Target, a DUF6314 domain-containing protein from Bradyrhizobium: MIADGPQAAVVSAWRSPGDVFACLRGEWKLLRRLDGRGWMQGTATFSDGADGNLAYHERGRVRLDAQEFKAERKYVFAARAAGFAVYFAETPLRLFHEVKLTLANGTLTGQASHLCAADLYRSRYAFLPDGRFTIEHEVSGPKKSYLLSTMFAR

Starting binder, a nanobody (VHH): QVQLQESGGGLVQAGDSLRLSCAASGRTISTYTMGWFRQAPGKEREFVAASRTSTMYADSVKGRFTISRNNAKNTVYLQMNSLKPEDTAVYYCVADQDPFGVFPYREEEYDYWGQGTQVTVSS

The two are predicted to dock like this:
């Protein structure tokens, strides 16, 4: 767990906007809150893919509305000079959004949005000095409104 | 940008089986939550089944209906066994491109709907 790591390793985890992509490689534990109605606990991996991209694959157990089930999700991450792009894992790849990161007080943050039909997906990424990162997705549209908040640690 | 077309509906007797198909076009469905809803005459639409990486079923069809998919053919199926007159409805194929797929049993999560296929189960 991140709490047990050396202090120097935690401080150096992210460095700069351009370094984040390479630091993502590997396995992460995740905990996700589902709009106050449930949670997901599982793992996510960033593994080497085509053209220097990272294949993202999460899997875990979801508890929602008093039911439990397994879930998984896949994306493709691609490097950018000051962050990364995220693609739906489709053939051909379809852009979800691009994230430009800025550094303040040891935290790298970025925001992005994606319009799917009438639904707007607003996303916020935070790469914390201790080596954890978070992703928040706020989904809003004529019939949808919810917030997903995920913490990643290793 | 996803178009959905159901097929395989018809008139059958109670106890029979029927397999519905839903052909998707426009985009590959491998990362979509796919599902089925139904609407009987004079009733509200109701959830039947959904599939992405695992499956979920309405209690009224558990053990009798099976959702499956063939991503290579861009097609989702609903196998309906031990049909009952109360299964009579128009069956709609649905697709949700939402990258999170959090609430697959809610019709509000689905922006893509087929025109529907009629299933009639006589006693």
């Amino acid at each position: 767990m991140i709490a047990d790591g050396p202090q120097a390793a935690v401080v150096s985890a992210w460095r700069s906007p351009g370094d984040v992509f390479a630091c993502l490689r590997g396995e992460w534990k995740l905990l996700r809150r589902l709009d106050g109605r449930g949670w997901m606990q599982g793992t996510a991996t960033f593994s080497d893919g085509a053209d220097g991209n990272l294949a993202y694959h999460e899997r875990g157990r979801v508890r929602l509305d008093a039911q439990e089930f397994k879930a998984e999700r896949k994306y493709v991450f691609a490097a950018r000079a000051a962050g990364f792009a995220v693609y739906f894992a489709e053939t051909p790849l379809r852009l979800f959004h691009e994230v430009k990161l800025t550094l303040a007080n040891g935290t790298l943050t970025g925001q992005a949005s994606h319009l799917c039909a009438a639904d707007l997906y607003r996303s916020r990424y935070a790469f914390l000095p201790d080596g954890r990162f978070t992703i928040e997705h706020e989904v809003s549209g004529p019939k949808k409104s919810y917030l997903l908040s995920t913490m990643f640690a290793r | 940008q996803v178009q959905l077309q159901e097929s395989g509906g018809g008139l059958v007797q109670a106890g029979d089986s029927l397999r519905l198909s839903c052909a998707a076009s426009g985009r590959t469905i491998s990362t979509y939550t796919m599902g089925w809803f139904r609407q009987a005459p004079g009733k509200e639409r109701e959830f039947v089944a959904a599939s992405r990486t695992s499956t979920m079923y309405a209690d009224s069809v558990k053990g009798r209906f099976t959702i499956s998919r063939n991503n290579a053919k861009n097609t989702v199926y609903l196998q309906m066994n031990s049909l009952k007159p109360e299964d009579t409805a128009v069956y709609y194929c649905v697709a949700d491109q939402d990258p999170f797929g959090v609430f697959p049993y809610r019709e509000e999560e689905y922006d893509y709907w087929g025109q529907g296929t009629q299933v009639t189960v006589s006693s």

The site lay mostly on the target's β-strands, where aromatic residues (Phe88, Phe96, Tyr121, Tyr146) were mixed with charged ones (Arg37, Arg73, Arg94, Lys144). The starting binder covered this surface mainly with CDR3, while CDR2 met the target strand around Phe69 to Glu72. Residues are numbered sequentially along each chain, not by an antibody scheme. Every structure and effect on binding described here came from calculation, and none was measured. Each variant was compared with its parent, the best design up to that point.

The first variant combined Ser54Thr in CDR2 with Tyr105Glu and Arg106His in CDR3. Ser54 had hydrogen-bonded to the backbone of target Lys70 and Tyr105 to target Asp65, while Arg106 lay near the like charge of target Arg37. Predicted binding was reduced, and the parent was kept. The variant could not be placed reliably on the target. A glutamate facing target Asp65 may have been repelled, but the three edits were not separated.

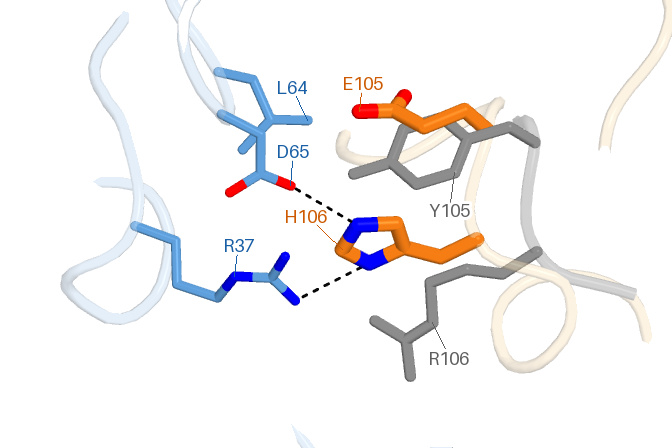
Tyr105Glu and Arg106His, with old side chains in gray, new ones in orange, and target Arg37, Leu64 and Asp65 in blue. Dashes in these pictures mark polar contacts in a single prediction; the description keeps to bonds found in a majority of the models.

Ser54Asn, Gln97Arg and Phe100Met were tried together. Ser54 had its bond to target Lys70, and Gln97 grazed target Arg94 and Cys116. Phe100 sat among target Arg73, Phe96, Tyr121, His137, Val139 and Leu148, with its backbone bonded to Arg73. Computed binding was essentially unchanged, so the parent stayed. The modelled complex was too uncertain to show whether the edits were each harmless or offset one another.

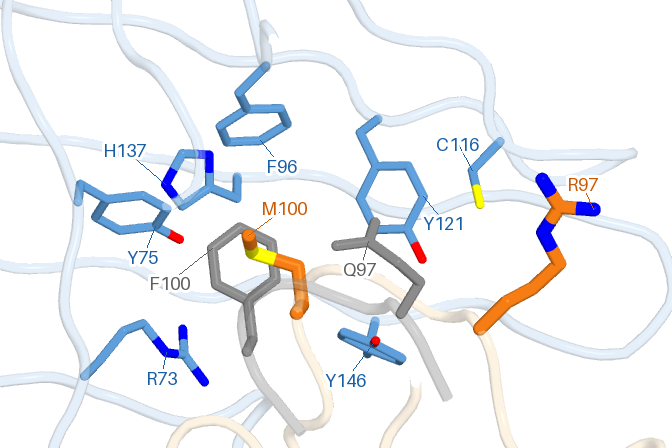
Phe100Met and Gln97Arg, with target residues including Arg73, Phe96, Cys116 and Tyr121.

The next variant carried Met34Ile, Phe100Leu and Arg106Lys. Met34, in CDR1, had no steady target contact, Phe100 occupied the largely aromatic pocket, and Arg106 faced target Arg37. This combination outperformed the parent in silico and replaced it. Leu100 kept the backbone bond to target Arg73 and packed against target Phe96, Tyr121, His137 and Tyr146. Lys106 remained near target Arg37 but formed a salt bridge with target Asp65, and Ile34 made no lasting contact. The ion pair or the repacked pocket could explain the gain, though neither was isolated.

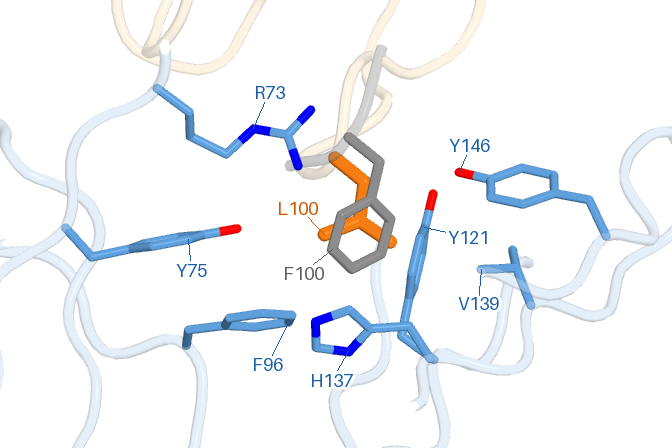
Phe100Leu among target Arg73, Tyr75, Phe96, Tyr121, His137, Val139 and Tyr146.

Glu108Asp shortened a CDR3 side chain that had only brushed target Lys143. The calculation showed no clear preference, and the edit was not kept. Asp108 had no steady target contact, suggesting that little depended on the length of this acidic side chain.

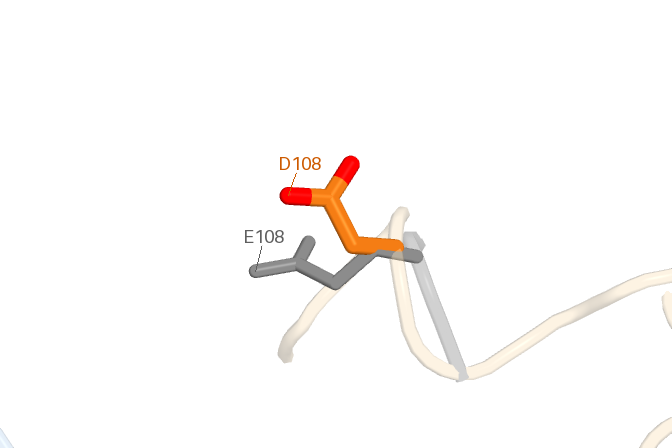
Glu108Asp, with no target residue near enough to be drawn.

Asp98Phe replaced a CDR3 residue that had hydrogen-bonded to target Tyr121 and Tyr146 and formed a salt bridge with target Lys144. Computed binding went down, and Asp98 was retained. No dependable structure emerged. A phenyl ring can supply neither the charge nor the hydrogen bonds of a carboxylate, which probably accounted for the loss.

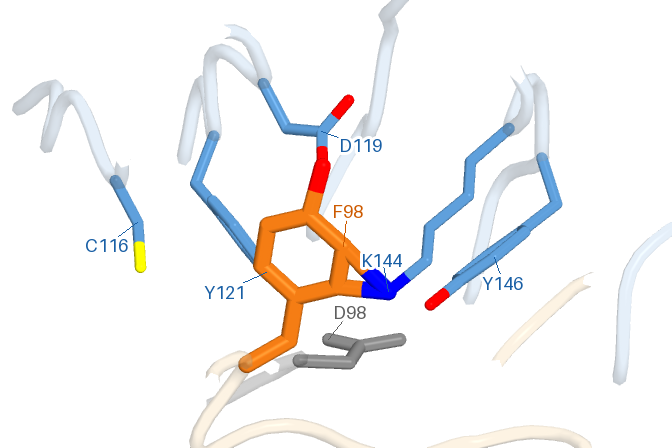
Asp98Phe beside target Cys116, Asp119, Tyr121, Lys144 and Tyr146.

Pro99Glu altered the neighboring position, where proline had rested against target Phe88, Cys116 and Tyr121. Predicted binding improved, making this variant the parent. Glu99 preserved that packing and added a salt bridge with target Arg94, a hydrogen bond and packing with target His114, and a backbone hydrogen bond to target Tyr121. Binder Thr53 also gained contact with target Tyr75. Glutamate likely suited the site because its methylene groups could lie on the nonpolar surface while its carboxylate reached polar partners unavailable to proline.

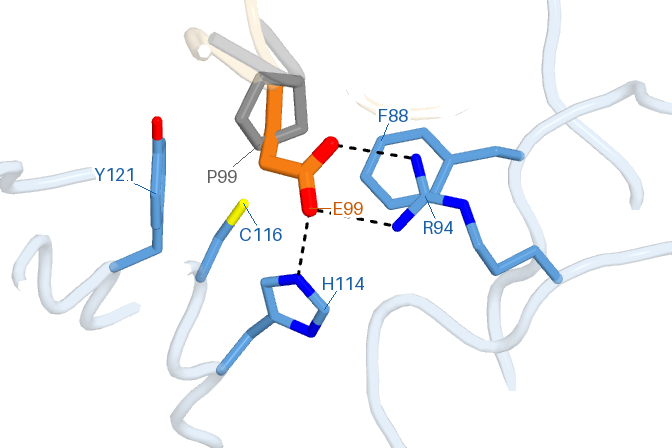
Pro99Glu with target Phe88, Arg94, His114, Cys116 and Tyr121.

Glu99Pro was then paired with Phe103Pro. Glu99 had held the network around target Arg94 and His114, and Phe103, further along CDR3, had lain against target Arg37, Leu64 and Tyr146. The result was a large predicted loss, and both edits were discarded. The binding geometry was uncertain. Removal of the carboxylate, loss of the ring and a more constrained loop backbone may all have contributed.

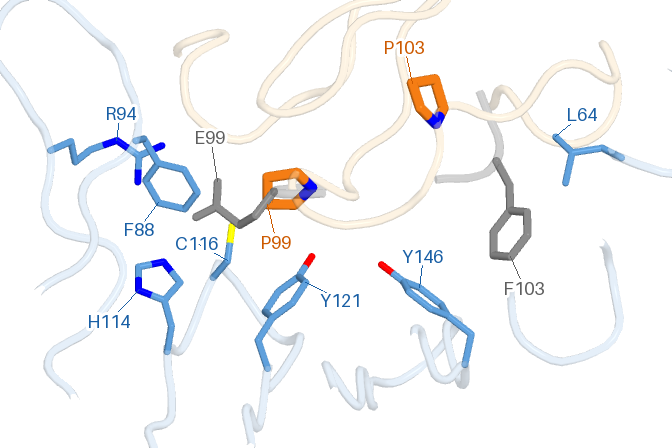
Glu99Pro and Phe103Pro, with target residues including Leu64, Arg94, His114 and Tyr146.

Tyr57Leu changed a CDR2 residue in marginal contact with target Phe69 and Lys70. Predicted binding stayed about level, and tyrosine was kept. Leu57 made a backbone-to-backbone hydrogen bond with target Lys70. Such a bond needs no particular side chain, which may explain the tolerance.

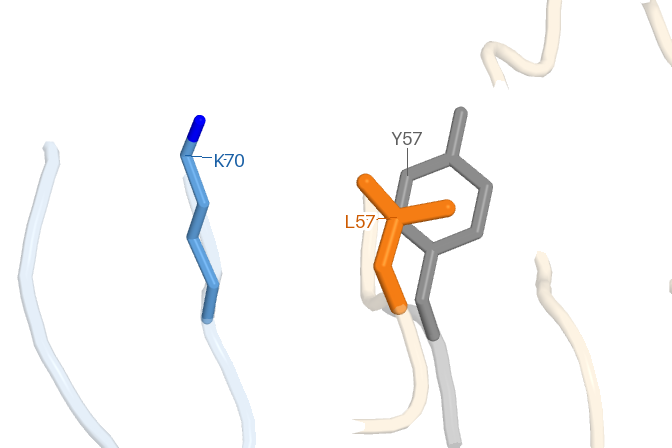
Tyr57Leu next to target Lys70.

Thr53Ser in CDR2 came with Gly101Leu in CDR3. Thr53 had shared a main-chain hydrogen bond with target Lys74 and touched target Tyr75 and Phe88, whereas Gly101 had no steady partner. The calculation favored the pair, and both were carried forward. Ser53 kept its contacts with target Lys74 and Phe88, and Leu101 just reached target Arg73. Elsewhere, binder Asp59 gained packing and a backbone bond with target Glu68, binder Pro104 met target Phe69, and binder Gln97 lost a backbone bond to target Lys144. The benefit may have come from a shift in how the loops sat, and could not be assigned to either edit.

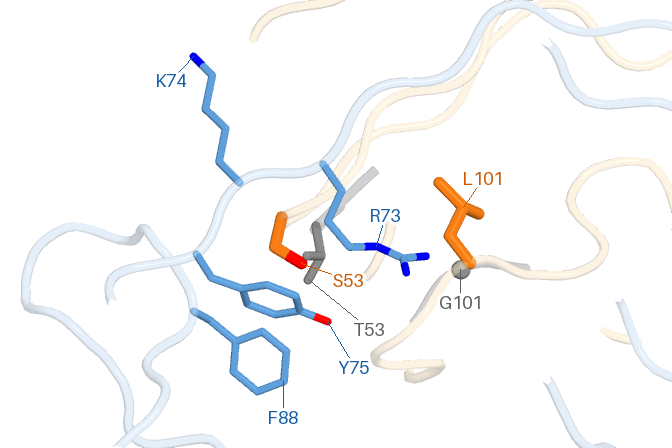
Thr53Ser and Gly101Leu with target Arg73, Lys74, Tyr75 and Phe88.

Ser54Asn was made alone, at a point when Ser54 packed against target Arg73. It underperformed the parent in silico and was dropped. Asn54 still touched that arginine, but binder Pro104 lost contact with target Phe69. The larger side chain may have disturbed the binder's seating, although the local contacts offered no explanation.

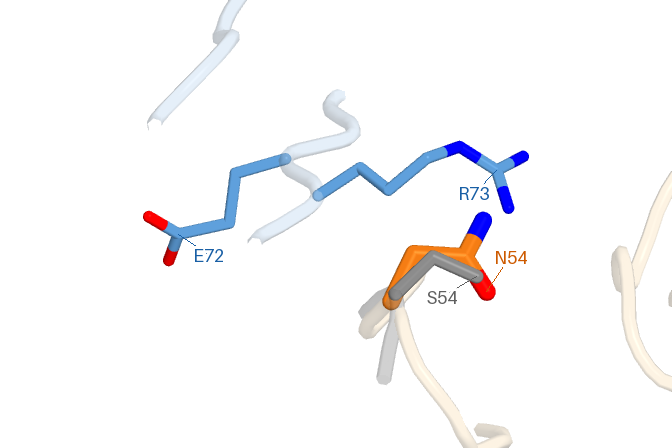
Ser54Asn beside target Glu72 and Arg73.

Another variant joined Glu99Pro to Phe103Leu. Glu99 had been bonded to target Arg94, His114 and Tyr121, and Phe103 had spanned target Asp35, Arg37, Leu64 and Tyr146. Computed binding fell, leaving the parent in place. Pro99 packed against target Phe88, Cys116 and Tyr121 without any of those bonds, and Leu103 reached only target Arg37. Either set of missing contacts could have been responsible.

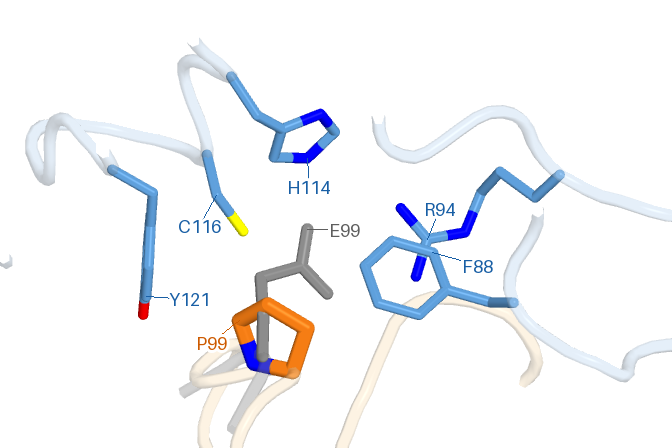
Glu99Pro with target Phe88, Arg94, His114, Cys116 and Tyr121.

Glu99Pro by itself replaced the same partner of target Arg94 and His114 while leaving binder Phe103 intact. Predicted binding was sharply reduced, and glutamate stayed. Pro99 touched only target Phe88 and Tyr121. Binder Met56, Asp59 and Pro104 also lost their packing against target Val62, Glu68 and Phe69, respectively, suggesting that Glu99 helped steady the wider interface. The contacts did not clearly explain why the loss had been milder alongside Phe103Leu.

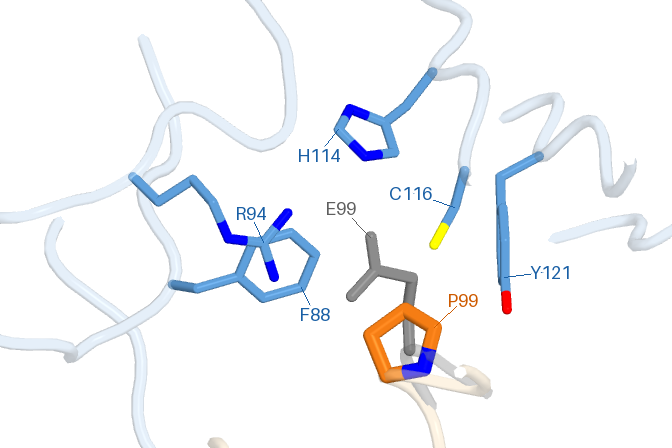
Glu99Pro amid target Phe88, Arg94, His114, Cys116 and Tyr121.

Phe103Met exchanged the ring lying against target Asp35, Arg37, Leu64 and Tyr146 for a flexible thioether chain. Computed binding went up, and the variant became the parent. Met103 retained all of these partners except Asp35. Binder Ser54 gained a hydrogen bond to target Arg73, binder Leu100 packed against the same arginine, and binder Gln97 recovered its backbone bond to target Lys144, although binder Asp98 lost its bond to target Tyr146. Being long and unbranched, methionine may have covered the patch better than leucine while letting the loops settle more freely than phenylalanine did.

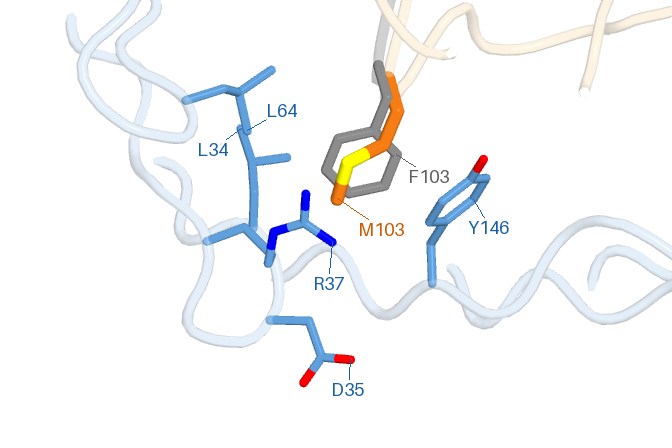
Phe103Met with target Leu34, Asp35, Arg37, Leu64 and Tyr146.

Ser54Asn, Gln97Thr and Glu99Pro were next applied together. Ser54 had hydrogen-bonded to target Arg73, Gln97 had contacted target Ala117 and Lys144, and Glu99 had engaged target Arg94, His114 and Tyr121. The calculation strongly disfavored this variant, and it was set aside. Asn54 touched target Arg73 without a hydrogen bond, Thr97 only skimmed target Cys116, and Pro99 offered packing alone. Polar bonds were lost at every edited position, so the cost may have been shared.

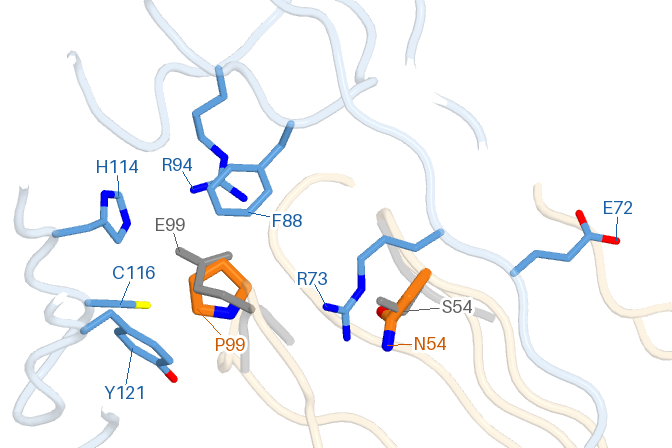
Glu99Pro and Ser54Asn, with target residues including Glu72, Arg73, Arg94 and His114.

Ser54Asn was also made singly in this parent, where the serine both packed against and hydrogen-bonded to target Arg73. A large predicted loss followed, and serine was kept. Asn54 preserved only the packing. Binder Leu100, Glu108 and Glu109 lost contacts with target Arg73, Lys143 and Lys144, respectively, though binder Asp98 regained its bond to target Tyr146. The edit probably cost more than it had earlier because there was now a hydrogen bond to lose.

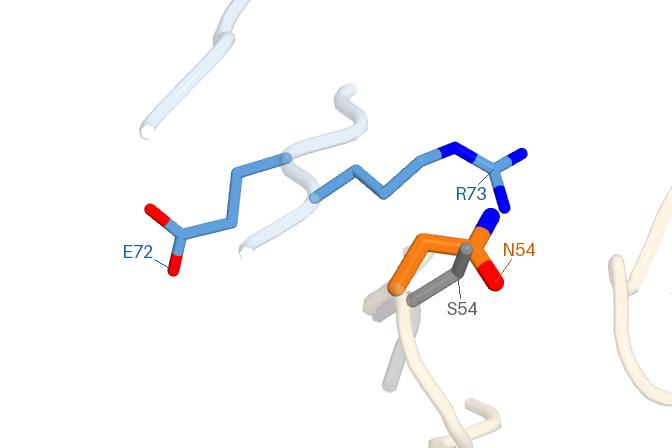
Ser54Asn near target Glu72 and Arg73.

Glu99Pro was likewise made alone in the Met103 parent, at the residue linking CDR3 to target Arg94, His114 and Tyr121. Computed binding dropped steeply, and the parent stood. Pro99 lay against target Phe88, Cys116 and Tyr121 but made no polar bonds. Binder Gln97 also lost its bond to target Lys144, and binder Leu100 its packing against target Arg73. This again suggested that nonpolar contact could not substitute for glutamate's polar network.

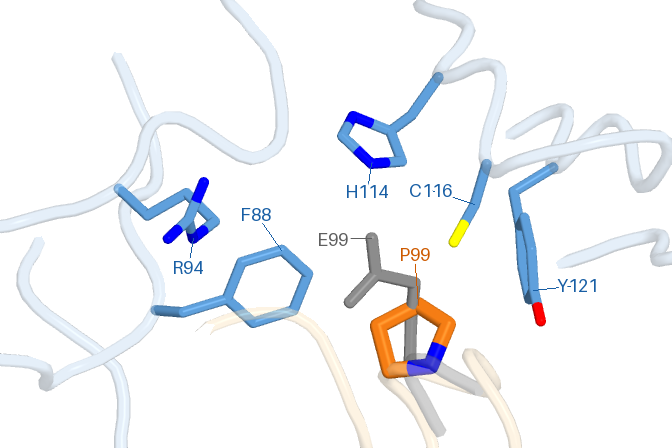
Glu99Pro surrounded by target Phe88, Arg94, His114, Cys116 and Tyr121.

Gln97Thr replaced a residue that had packed against target Ala117 and bonded through its backbone to target Lys144. Predicted binding was reduced, so glutamine remained. Thr97 made only glancing contact with target Cys116, Ala117, Asp119 and Tyr121. Target Lys144 also lost its salt bridge with binder Asp98 and its packing with binder Glu109, and binder Leu100 no longer packed against target Arg73. The shorter, β-branched side chain may have shifted this part of CDR3.

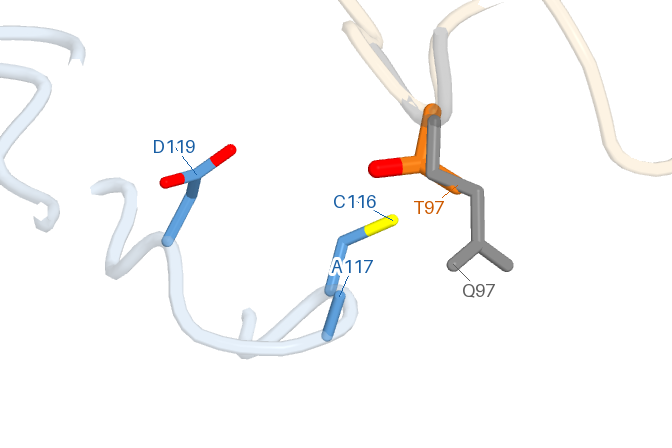
Gln97Thr with target Cys116, Ala117 and Asp119.

The best design overall was the variant that introduced Phe103Met: QVQLQESGGGLVQAGDSLRLSCAASGRTISTYTIGWFRQAPGKEREFVAASRSSTMYADSVKGRFTISRNNAKNTVYLQMNSLKPEDTAVYYCVADQDELLVMPYKEEEYDYWGQGTQVTVSS

It carried Met34Ile, Thr53Ser, Pro99Glu, Phe100Leu, Gly101Leu, Phe103Met and Arg106Lys. Its predicted binding was far better than that of the starting nanobody, and its interface was modelled with confidence.

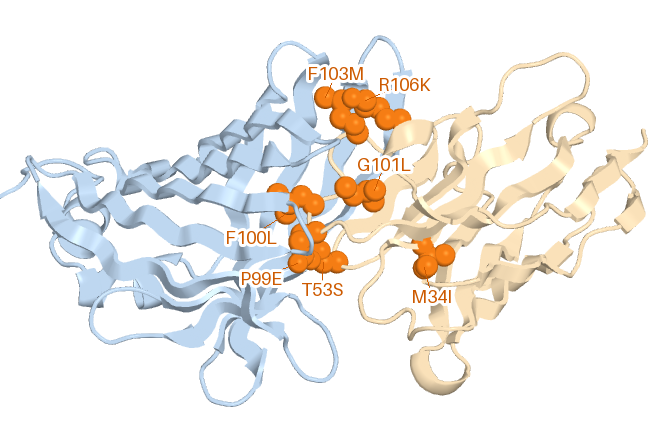
The whole final complex, with the target in pale blue, the binder in pale orange and side chains that differ from the start as orange spheres.

Overall, the predictions favored a CDR3 that combined acidic and nonpolar side chains. The best-supported preference was for glutamate at binder position 99, reaching target Arg94 and His114. Binder Asp96 and Asp98 paired with target Lys144, with glutamine preferred over threonine between them. Methionine was favored at binder position 103, against target Arg37, Leu64 and Tyr146. Leucine at binder position 100 fitted the pocket of target Phe96, Tyr121 and His137, although, like Ile34, Ser53, Leu101 and Lys106, it was adopted only as part of a group.

In CDR2, the favored model paired the backbones of binder Ser53, Thr55, Tyr57 and Asp59 with those of target Lys74, Glu72, Lys70 and Glu68, and placed the small hydroxyl side chain of binder Ser54 at target Arg73. Single edits to the binder argued against proline at 99, phenylalanine at 98, threonine at 97 and asparagine at 54. Proline or leucine at 103, threonine at 54, glutamate at 105 and histidine at 106 appeared only in combinations that the calculation disfavored, so the case for avoiding them was weaker.